# Substitutions in a minibinder against a Bacteroidota nitroreductase domain-containing protein

Target, a nitroreductase domain-containing protein from Bacteroidota: MNIIDSLKWRAAIKKYDAAKKVSETDIETLIEAGNLAATSVGLQPFKLIVIKDQELKNQLTKASRDQPQVADASHLFVFAVHTQIDEPLIDAYFHRMAEVRNVSIESLDDYRNMVKGFLLTWDDETKTAWATKQAYIALGTVLSAAAAIQVDTTPMEGFDPIQYQQILGLESKGLLPVVILPVGYRSAEDVYAKMPKVRKKRNDFVMEIN

Starting minibinder, 73 residues: LERLLRRARRRRRRLLRYFNENLYAPDGESGRVDHNDPDASDEERAAIKAEYRRLADIFMAAYREYMRAKRAQ

Predicted starting complex, target first:
């Protein structure tokens, strides 16, 4: 199935088959897709939280406006941004770069200073908005990877980030949830998978400047 | 506190301007920053890198002063 057919196949379904679990191999594929997503400067200022525990998903459903896909999907992915985008975060990235590229950390000083100059004096609201954009690139990459392997996903913003933060113990880890993603298989009873997709006409979506 | 942040941001602007005018980063493959004049001598390249390092140190000192004051609040 080509990428366009895969994207046509996926739908933001709301009824999951709770008896069908996504294989750990397929979950690892989705994790890797998220990790490979492009980000500004490569910083990846977020974490992916993967939840399969049923009791925890039931608890999180209450923080998600009682939407049943949170409980019924095989897994719940939570994208959470770092609340501290600071020197330690940037330094950790550059130490990882030195390790992967087998170069001294000192050889990266000019690039590291450029990234610090780019980010450090932004206010917290700007940093959080920027980090959220990076997490949404990873979200989009995971959506496409899931479609390509015929796994259903439903990106959701209808949840309480503070309650998620409390339930998952994320405040002490410096993480704020920004979007969640049920991952699983559609129920035959789901009506949304049967509806035609609604998208703009090409002329309403694309502006070409020649 | 606002005064310290404004100073750090002035230093930031000077640092980033110097980068844009005097250095091209490789597309991220090496993570190195080199002088973009193909005719520049090794001495000229070193001087530009040293000045960039100096401007970076000045910015980071101002930023860390601001952060110390902010944390004391």
């Amino acid at each position: 199935m080509n990428i366009i057919d895969s994207l046509k196949w996926r739908a933001a379904i709301k009824k999951y088959d709770a008896a069908k679990k996504v294989s750990e191999t397929d979950i690892e594929t989705l994790i890797e897709a998220g990790n490979l997503a492009a980000t500004s400067v490569g910083l990846q200022p977020f974490k992916l939280i993967v939840i399969k525990d049923q009791e925890l998903k039931n608890q999180l459903t209450k923080a998600s406006r009682d939407q049943p896909q949170v409980a019924d999907a095989s897994h719940l992915f939570v994208f959470a941004v770092h609340t501290q985008i600071d020197e330690p975060l940037i330094d950790a990235y550059f130490h990882r770069m030195a390790e992967v590229r087998n170069v001294s950390i000192e050889s990266l000083d000019d690039y590291r200073n450029m990234v610090k100059g780019f980010l450090l004096t932004w206010d917290d609201e700007t940093k959080t908005a920027w980090a959220t954009k990076q997490a949404y690139i990873a979200l989009g990459t995971v959506l496409s990877a899931a479609a390509a392997i015929q796994v259903d996903t439903t990106p959701m913003e209808g949840f309480d980030p503070i309650q998620y933060q409390q339930i998952l113990g994320l405040e002490s880890k410096g993480l704020l949830p920004v979007v969640i993603l049920p991952v699983g298989y559609r129920s035959a009873e789901d009506v949304y998978a049967k509806m035609p997709k609604v998208r703009k006409k090409r002329n309403d979506f694309v502006m070409e400047i020649n | 506190l606002e005064r310290l942040l404004r100073r750090a941001r002035r230093r930031r602007r000077r640092l980033l301007r110097y980068f844009n005018e005097n250095l091209y980063a490789p597309d991220g493959e090496s993570g190195r920053v080199d002088h973009n004049d193909p005719d520049a001598s090794d001495e000229e390249r070193a001087a530009i890198k040293a000045e960039y390092r100096r401007l970076a140190d000045i910015f980071m000192a101002a930023y860390r002063e601001y952060m110390r004051a902010k944390r004391a609040q």

The site centred on a mostly helical stretch of the target from D110 to T121, with an acidic side chain at one end and a largely nonpolar surface formed by M114, G117, F118 and L120. The binder laid two helices against it, while the loop between them reached target R101 and the second helix extended to target E87.

Structures and outcomes alike came from computational prediction, and nothing was measured in a lab.

## Trial 1: V33H

Owing to V33H, the complex was predicted to weaken. V33, in the binder's loop, had rested against target D110, and the variant could not be placed reliably. The larger, more polar histidine may have fitted that spot poorly.

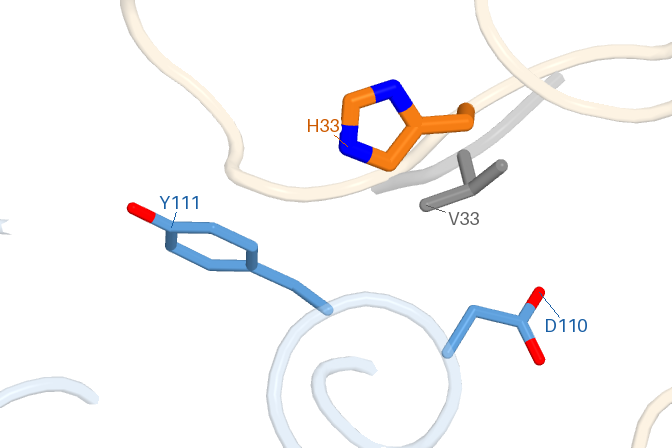
V33H near target D110 and Y111, with the old side chain gray, the new one orange and target residues blue. Dashes in these pictures mark polar contacts in a single prediction; the text goes by what most predictions agree on, which may be fewer bonds.

## Trial 2: D39G, K49R and Y63R

When D39G, K49R and Y63R were introduced into the starting design, predicted binding declined. Binder loop residue D39 had made no consistent contact, while K49 and Y63 in helix 2 had met target D110 and L120, respectively. Losing the aromatic ring beside L120 was a plausible cost, but no dependable pose emerged and the substitutions could not be separated.

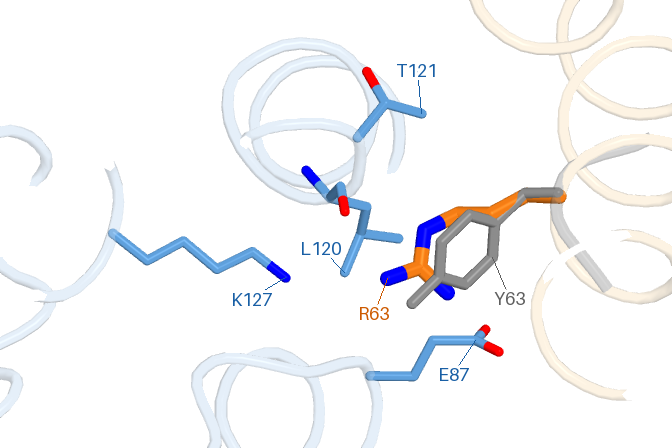
Y63R overlaid on the earlier design's pose, with target E87, L120, T121 and K127.

## Trial 3: F59R

Versus the starting design, F59R was predicted to bind worse. F59, in binder helix 2, had covered target G117 and T121. Glycine leaves a shallow patch on a helix that suits a flat ring, and a charged arginine was probably a poor substitute, although its position was unresolved.

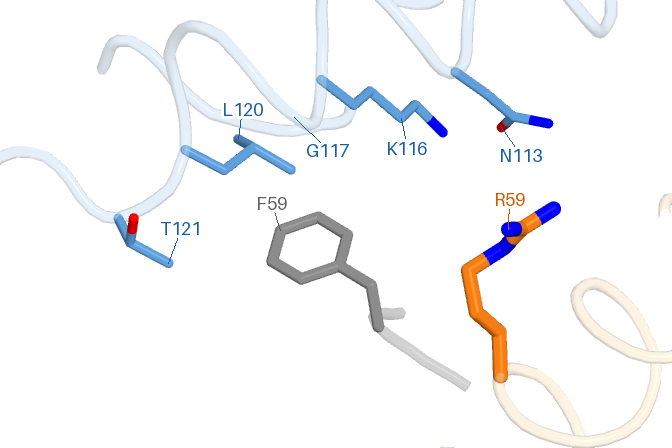
F59R overlaid on the earlier design's pose, with target N113, K116, G117, L120 and T121.

## Trial 4: L16Y

Carrying L16Y, the design was expected to be a weaker binder than the start. L16, in binder helix 1, had also lain against target G117. No trustworthy pose was found with tyrosine, which may have been too bulky so close to the target backbone.

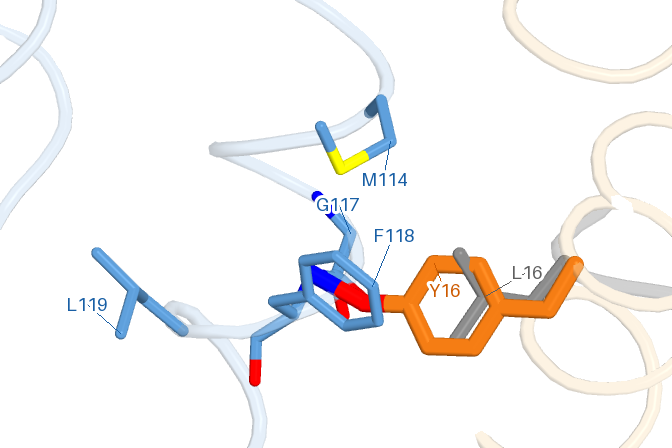
L16Y beside target M114, G117, F118 and L119.

## Trial 5: V33M, A56Y and F59Y

Introducing V33M, A56Y and F59Y lowered the binder's predicted affinity. Each enlarged a side chain already touching the target: V33 at D110, A56 at N113, and F59 at G117 and T121. Crowding was a possible cause, but the binding geometry was too uncertain to show it.

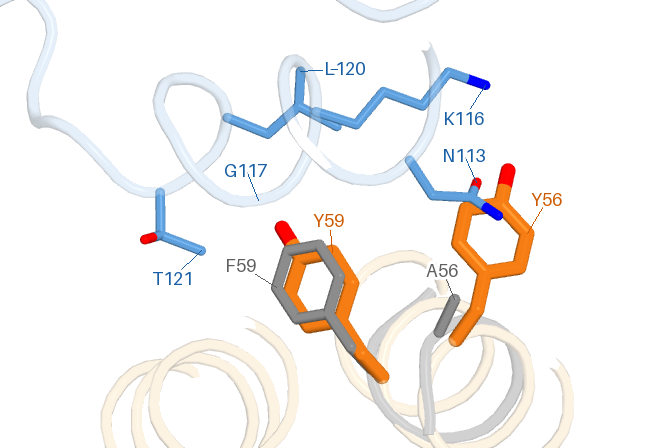
F59Y and A56Y overlaid on the earlier design's pose, with target N113, K116, G117, L120 and T121.

## Trial 6: R64Y

The binder bearing R64Y was predicted to engage the target more tightly than the starting design did. In helix 2, R64 had formed a salt bridge with target E87 but sat near the positive charge of target K116. Tyrosine packed against E87 and hydrogen-bonded to it, probably keeping a useful partner while removing repulsion.

Elsewhere, binder Y52 gained a hydrogen bond to the backbone of target D110, and binder R53 a salt bridge to its side chain. R64Y was carried forward.

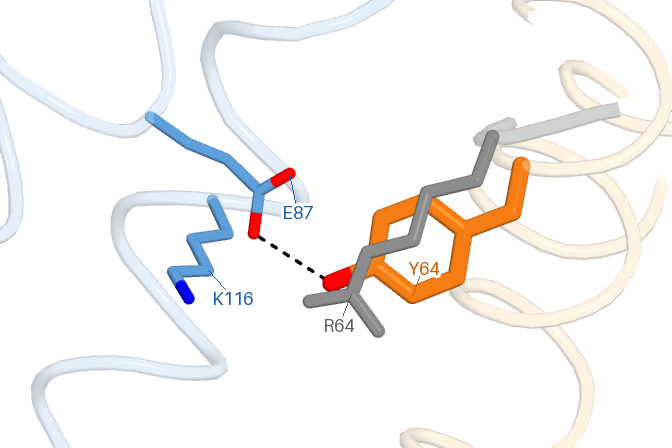
R64Y beside target E87 and K116.

## Trial 7: A56Y

Owing to A56Y, the modelled complex weakened greatly relative to the best design so far. The small alanine in binder helix 2 had sat against target N113, and the tyrosine variant found no convincing placement. With these neighbours, the ring may have lacked room.

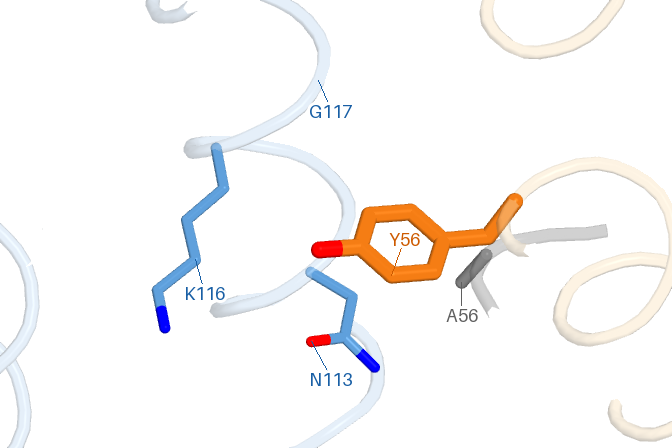
A56Y beside target N113, K116 and G117.

## Trial 8: K49R, Y52F and A56Y

When K49R, Y52F and A56Y were introduced into the best design so far, predicted binding improved. Along binder helix 2, R49 kept the salt bridge that lysine had made with target D110. F52 gave up tyrosine's hydrogen bonds to the backbone of target D110 and M114 but packed against both residues. Y56 reached target K116 as well as N113.

Binder R12 and Y63 gained packing against target F118 and T121, respectively, while the binder-to-target contacts A25–Y111, R53–D110 and M60–K116 disappeared.

Since A56Y alone had been harmful, its companions evidently mattered. Removing the hydroxyl at position 52 may have let the helix settle so that Y56 fitted, though K49R could also have contributed. All three were kept.

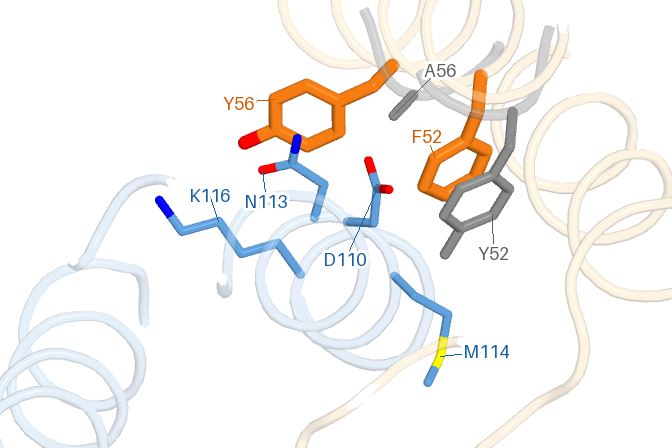
Y52F and A56Y with target D110, N113, M114 and K116.

## Trial 9: L16F and M60Q

Versus the best design so far, the variant with L16F and M60Q was predicted to bind far worse. Binder position 16 shifted from target G117 to M114 and F118, and binder R12 lost its packing against F118. Binder M60 had contacted target L120, whereas glutamine only grazed target E87. Either a ring displacing R12 or the lost nonpolar contact could have been responsible.

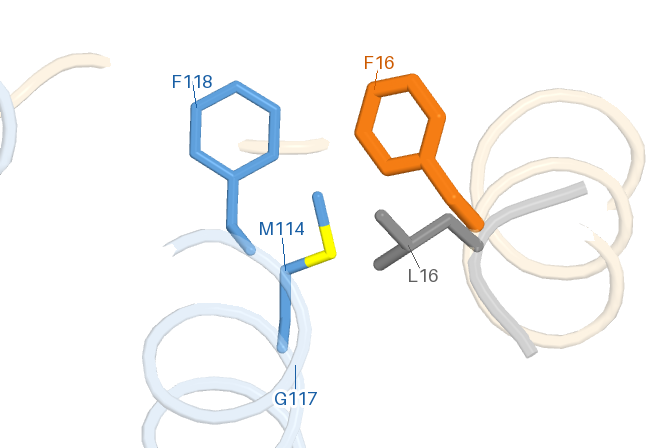
L16F beside target M114, G117 and F118.

## Trial 10: R12A, L15F and Y63R

Carrying R12A, L15F and Y63R, the binder was expected to be much weaker than the best design so far. In helix 1, alanine removed R12's hydrogen bonds to the backbone of target G117 and F118, and binder L5 lost contact with target T121. Binder R63 stayed on target L120 but also left T121.

New contacts apparently did not compensate, although F15 packed against target N113, M114 and G117, and R63 formed a salt bridge with target E87.

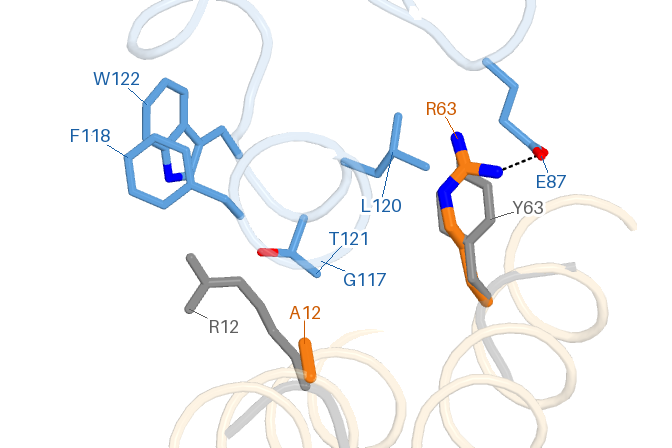
R12A and Y63R with target E87, G117, F118, L120, T121 and W122.

## Trial 11: R9L, F59V and Y63F

Introducing R9L, F59V and Y63F sharply lowered predicted affinity and left no reliable pose. All three original binder residues had touched target T121, with R9 also hydrogen-bonding to its backbone. A leucine side chain cannot make that bond and valine covers less surface than phenylalanine, so this patch may have loosened from both helices at once.

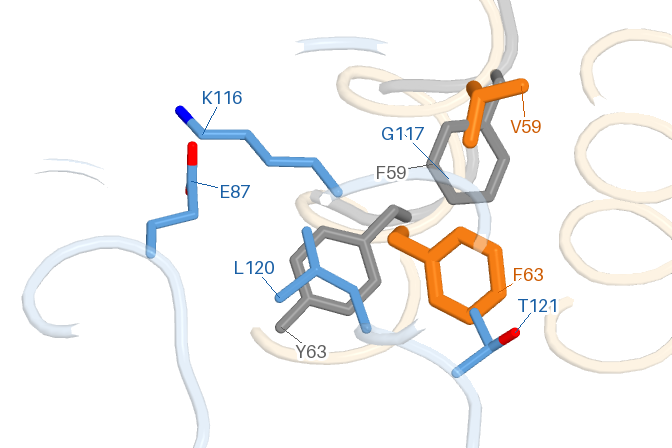
Y63F and F59V overlaid on the earlier design's pose, with target E87, K116, G117, L120 and T121.

## Trial 12: S30R and N36K

The binder bearing S30R and N36K was predicted to engage the target more tightly than the best design so far did. Loop position 30 kept its backbone hydrogen bond to target R101. The longer arginine also hydrogen-bonded to the backbone of target T39 and packed against target V41, G42 and Y111, while binder A25 regained contact with Y111.

Binder position 36 made no consistent contact before or after, so S30R was the likelier contributor, though it was not tested alone. Both were carried forward.

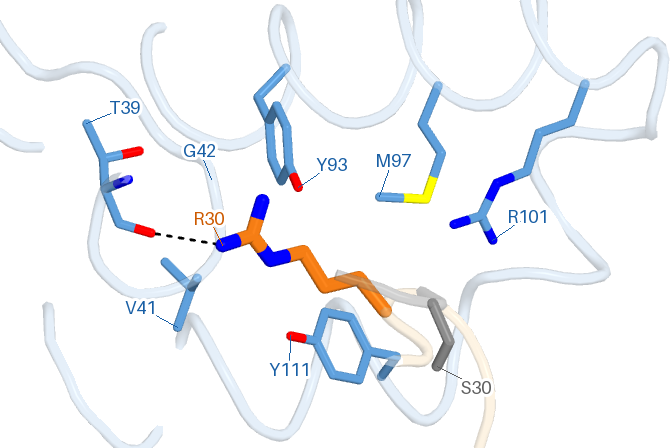
S30R among target T39, V41, G42, Y93, M97, R101 and Y111.

## Trial 13: A8K and Y64K

Owing to A8K and Y64K, the complex was predicted to weaken substantially. In binder helix 1, K8 gained a hydrogen bond to target T121, but R9 lost its own, and binder L5 and Y63 stopped packing there. Binder K64 only brushed target E87, giving up tyrosine's hydrogen bond and packing. Disruption at either site could have explained the decline.

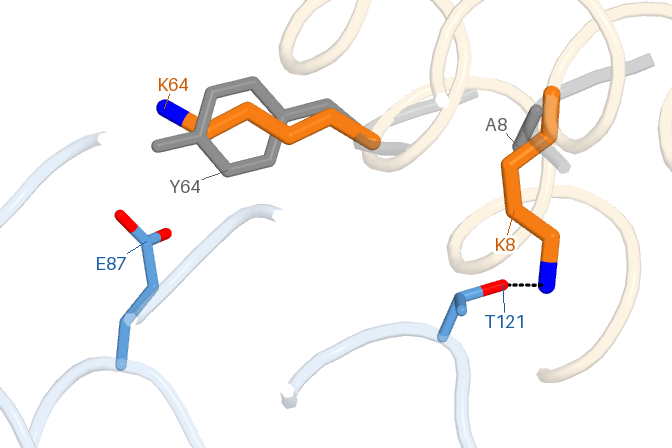
Y64K and A8K with target E87 and T121.

## Trial 14: R12A, R30F and R49K

When R12A, R30F and R49K were introduced into the best design so far, predicted binding declined steeply. Binder position 12 again lost its hydrogen bonds to target G117 and F118. F30 preserved the loop's packing but not the bond to target T39, while K49 kept the salt bridge with target D110. The missing bonds to the target backbone were the likeliest cause.

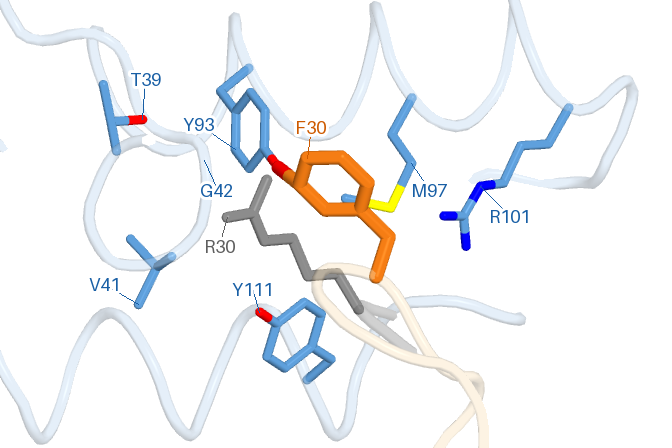
R30F among target T39, V41, G42, Y93, M97, R101 and Y111.

## Trial 15: R12A and G31S

Versus the best design so far, the variant with R12A and G31S was predicted to bind worse. Alanine barely reached target G117 and T121, and R12's hydrogen bonds were gone. In the binder loop, S31 packed against target R101, but neighbouring R30 lost target T39, V41 and G42. Glycine may have allowed the loop shape that positioned R30, although its effect was not isolated.

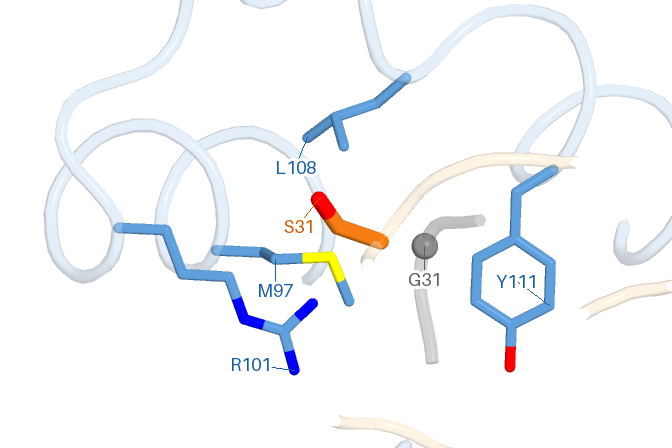
G31S beside target M97, R101, L108 and Y111.

## Trial 16: G31L, Y56Q and Y63V

Carrying G31L, Y56Q and Y63V, the binder was expected to be far weaker than the best design so far. Leucine added bulk where the loop skimmed the target, and helix 2 lost the rings that had met target N113, K116, L120 and T121. Without a credible pose, the contacts could not show which change mattered.

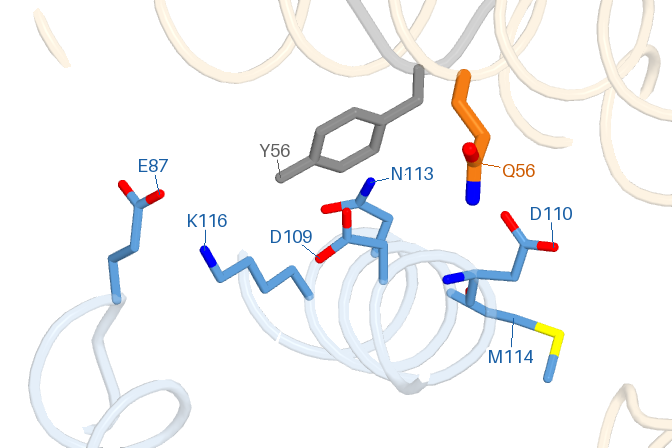
Y56Q with target E87, D109, D110, N113, M114 and K116.

## Trial 17: R49N and F59S

Introducing R49N and F59S greatly lowered computed affinity and left the binder's placement uncertain. Neutral asparagine could not replace R49's salt bridge to target D110, and serine offered little of F59's cover over target G117 and T121. Either loss may have loosened helix 2.

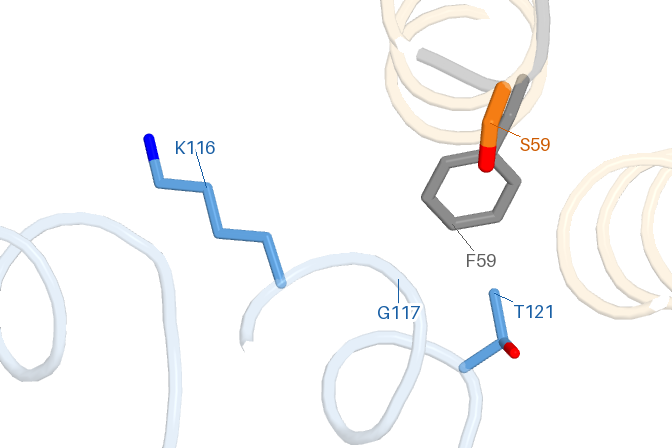
F59S overlaid on the earlier design's pose, with target K116, G117 and T121.

## The design with S30R, N36K, K49R, Y52F, A56Y and R64Y

The overall best design came from trial 12. It was predicted to bind far better than the start, and its interface was modelled with confidence.

Final sequence: LERLLRRARRRRRRLLRYFNENLYAPDGERGRVDHKDPDASDEERAAIRAEFRRLYDIFMAAYYEYMRAKRAQ

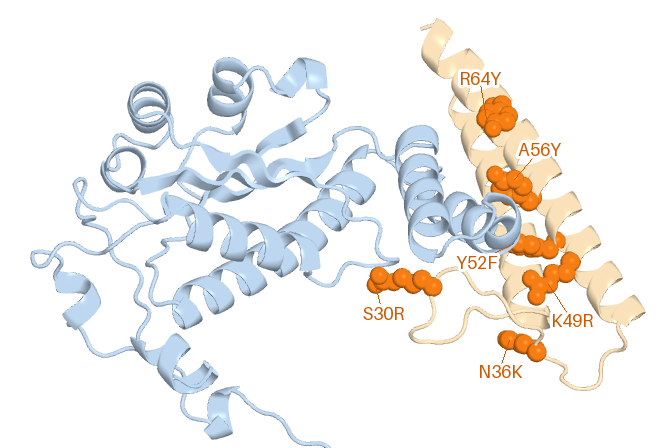
The final complex, with the target pale blue, the binder pale orange and side chains that differ from the start as orange spheres.

## What this target wants from a binder

The predictions favored nonpolar cover along the target's M114 to T121 stretch, supplied by binder L5, L16, F19, F52, F59, M60 and Y63. They also favored arginines that reached the target backbone: R9 to T121, R12 to G117 and F118, and R30 to T39, with glycine beside it at position 31. At the acidic sites, the preferred design paired target D110 with a positive R49, but target E87 with a neutral, hydrogen-bonding Y64, plausibly because target K116 lay nearby.

The single substitutions argued against tyrosine at binder position 16, histidine at 33 and arginine at 59, and tyrosine at 56 was favored only alongside F52 and R49. With less certainty, because the changes came in groups, the predictions also favored avoiding short side chains at 12 and 59, added bulk at 31, and positive charge at 63 or 64.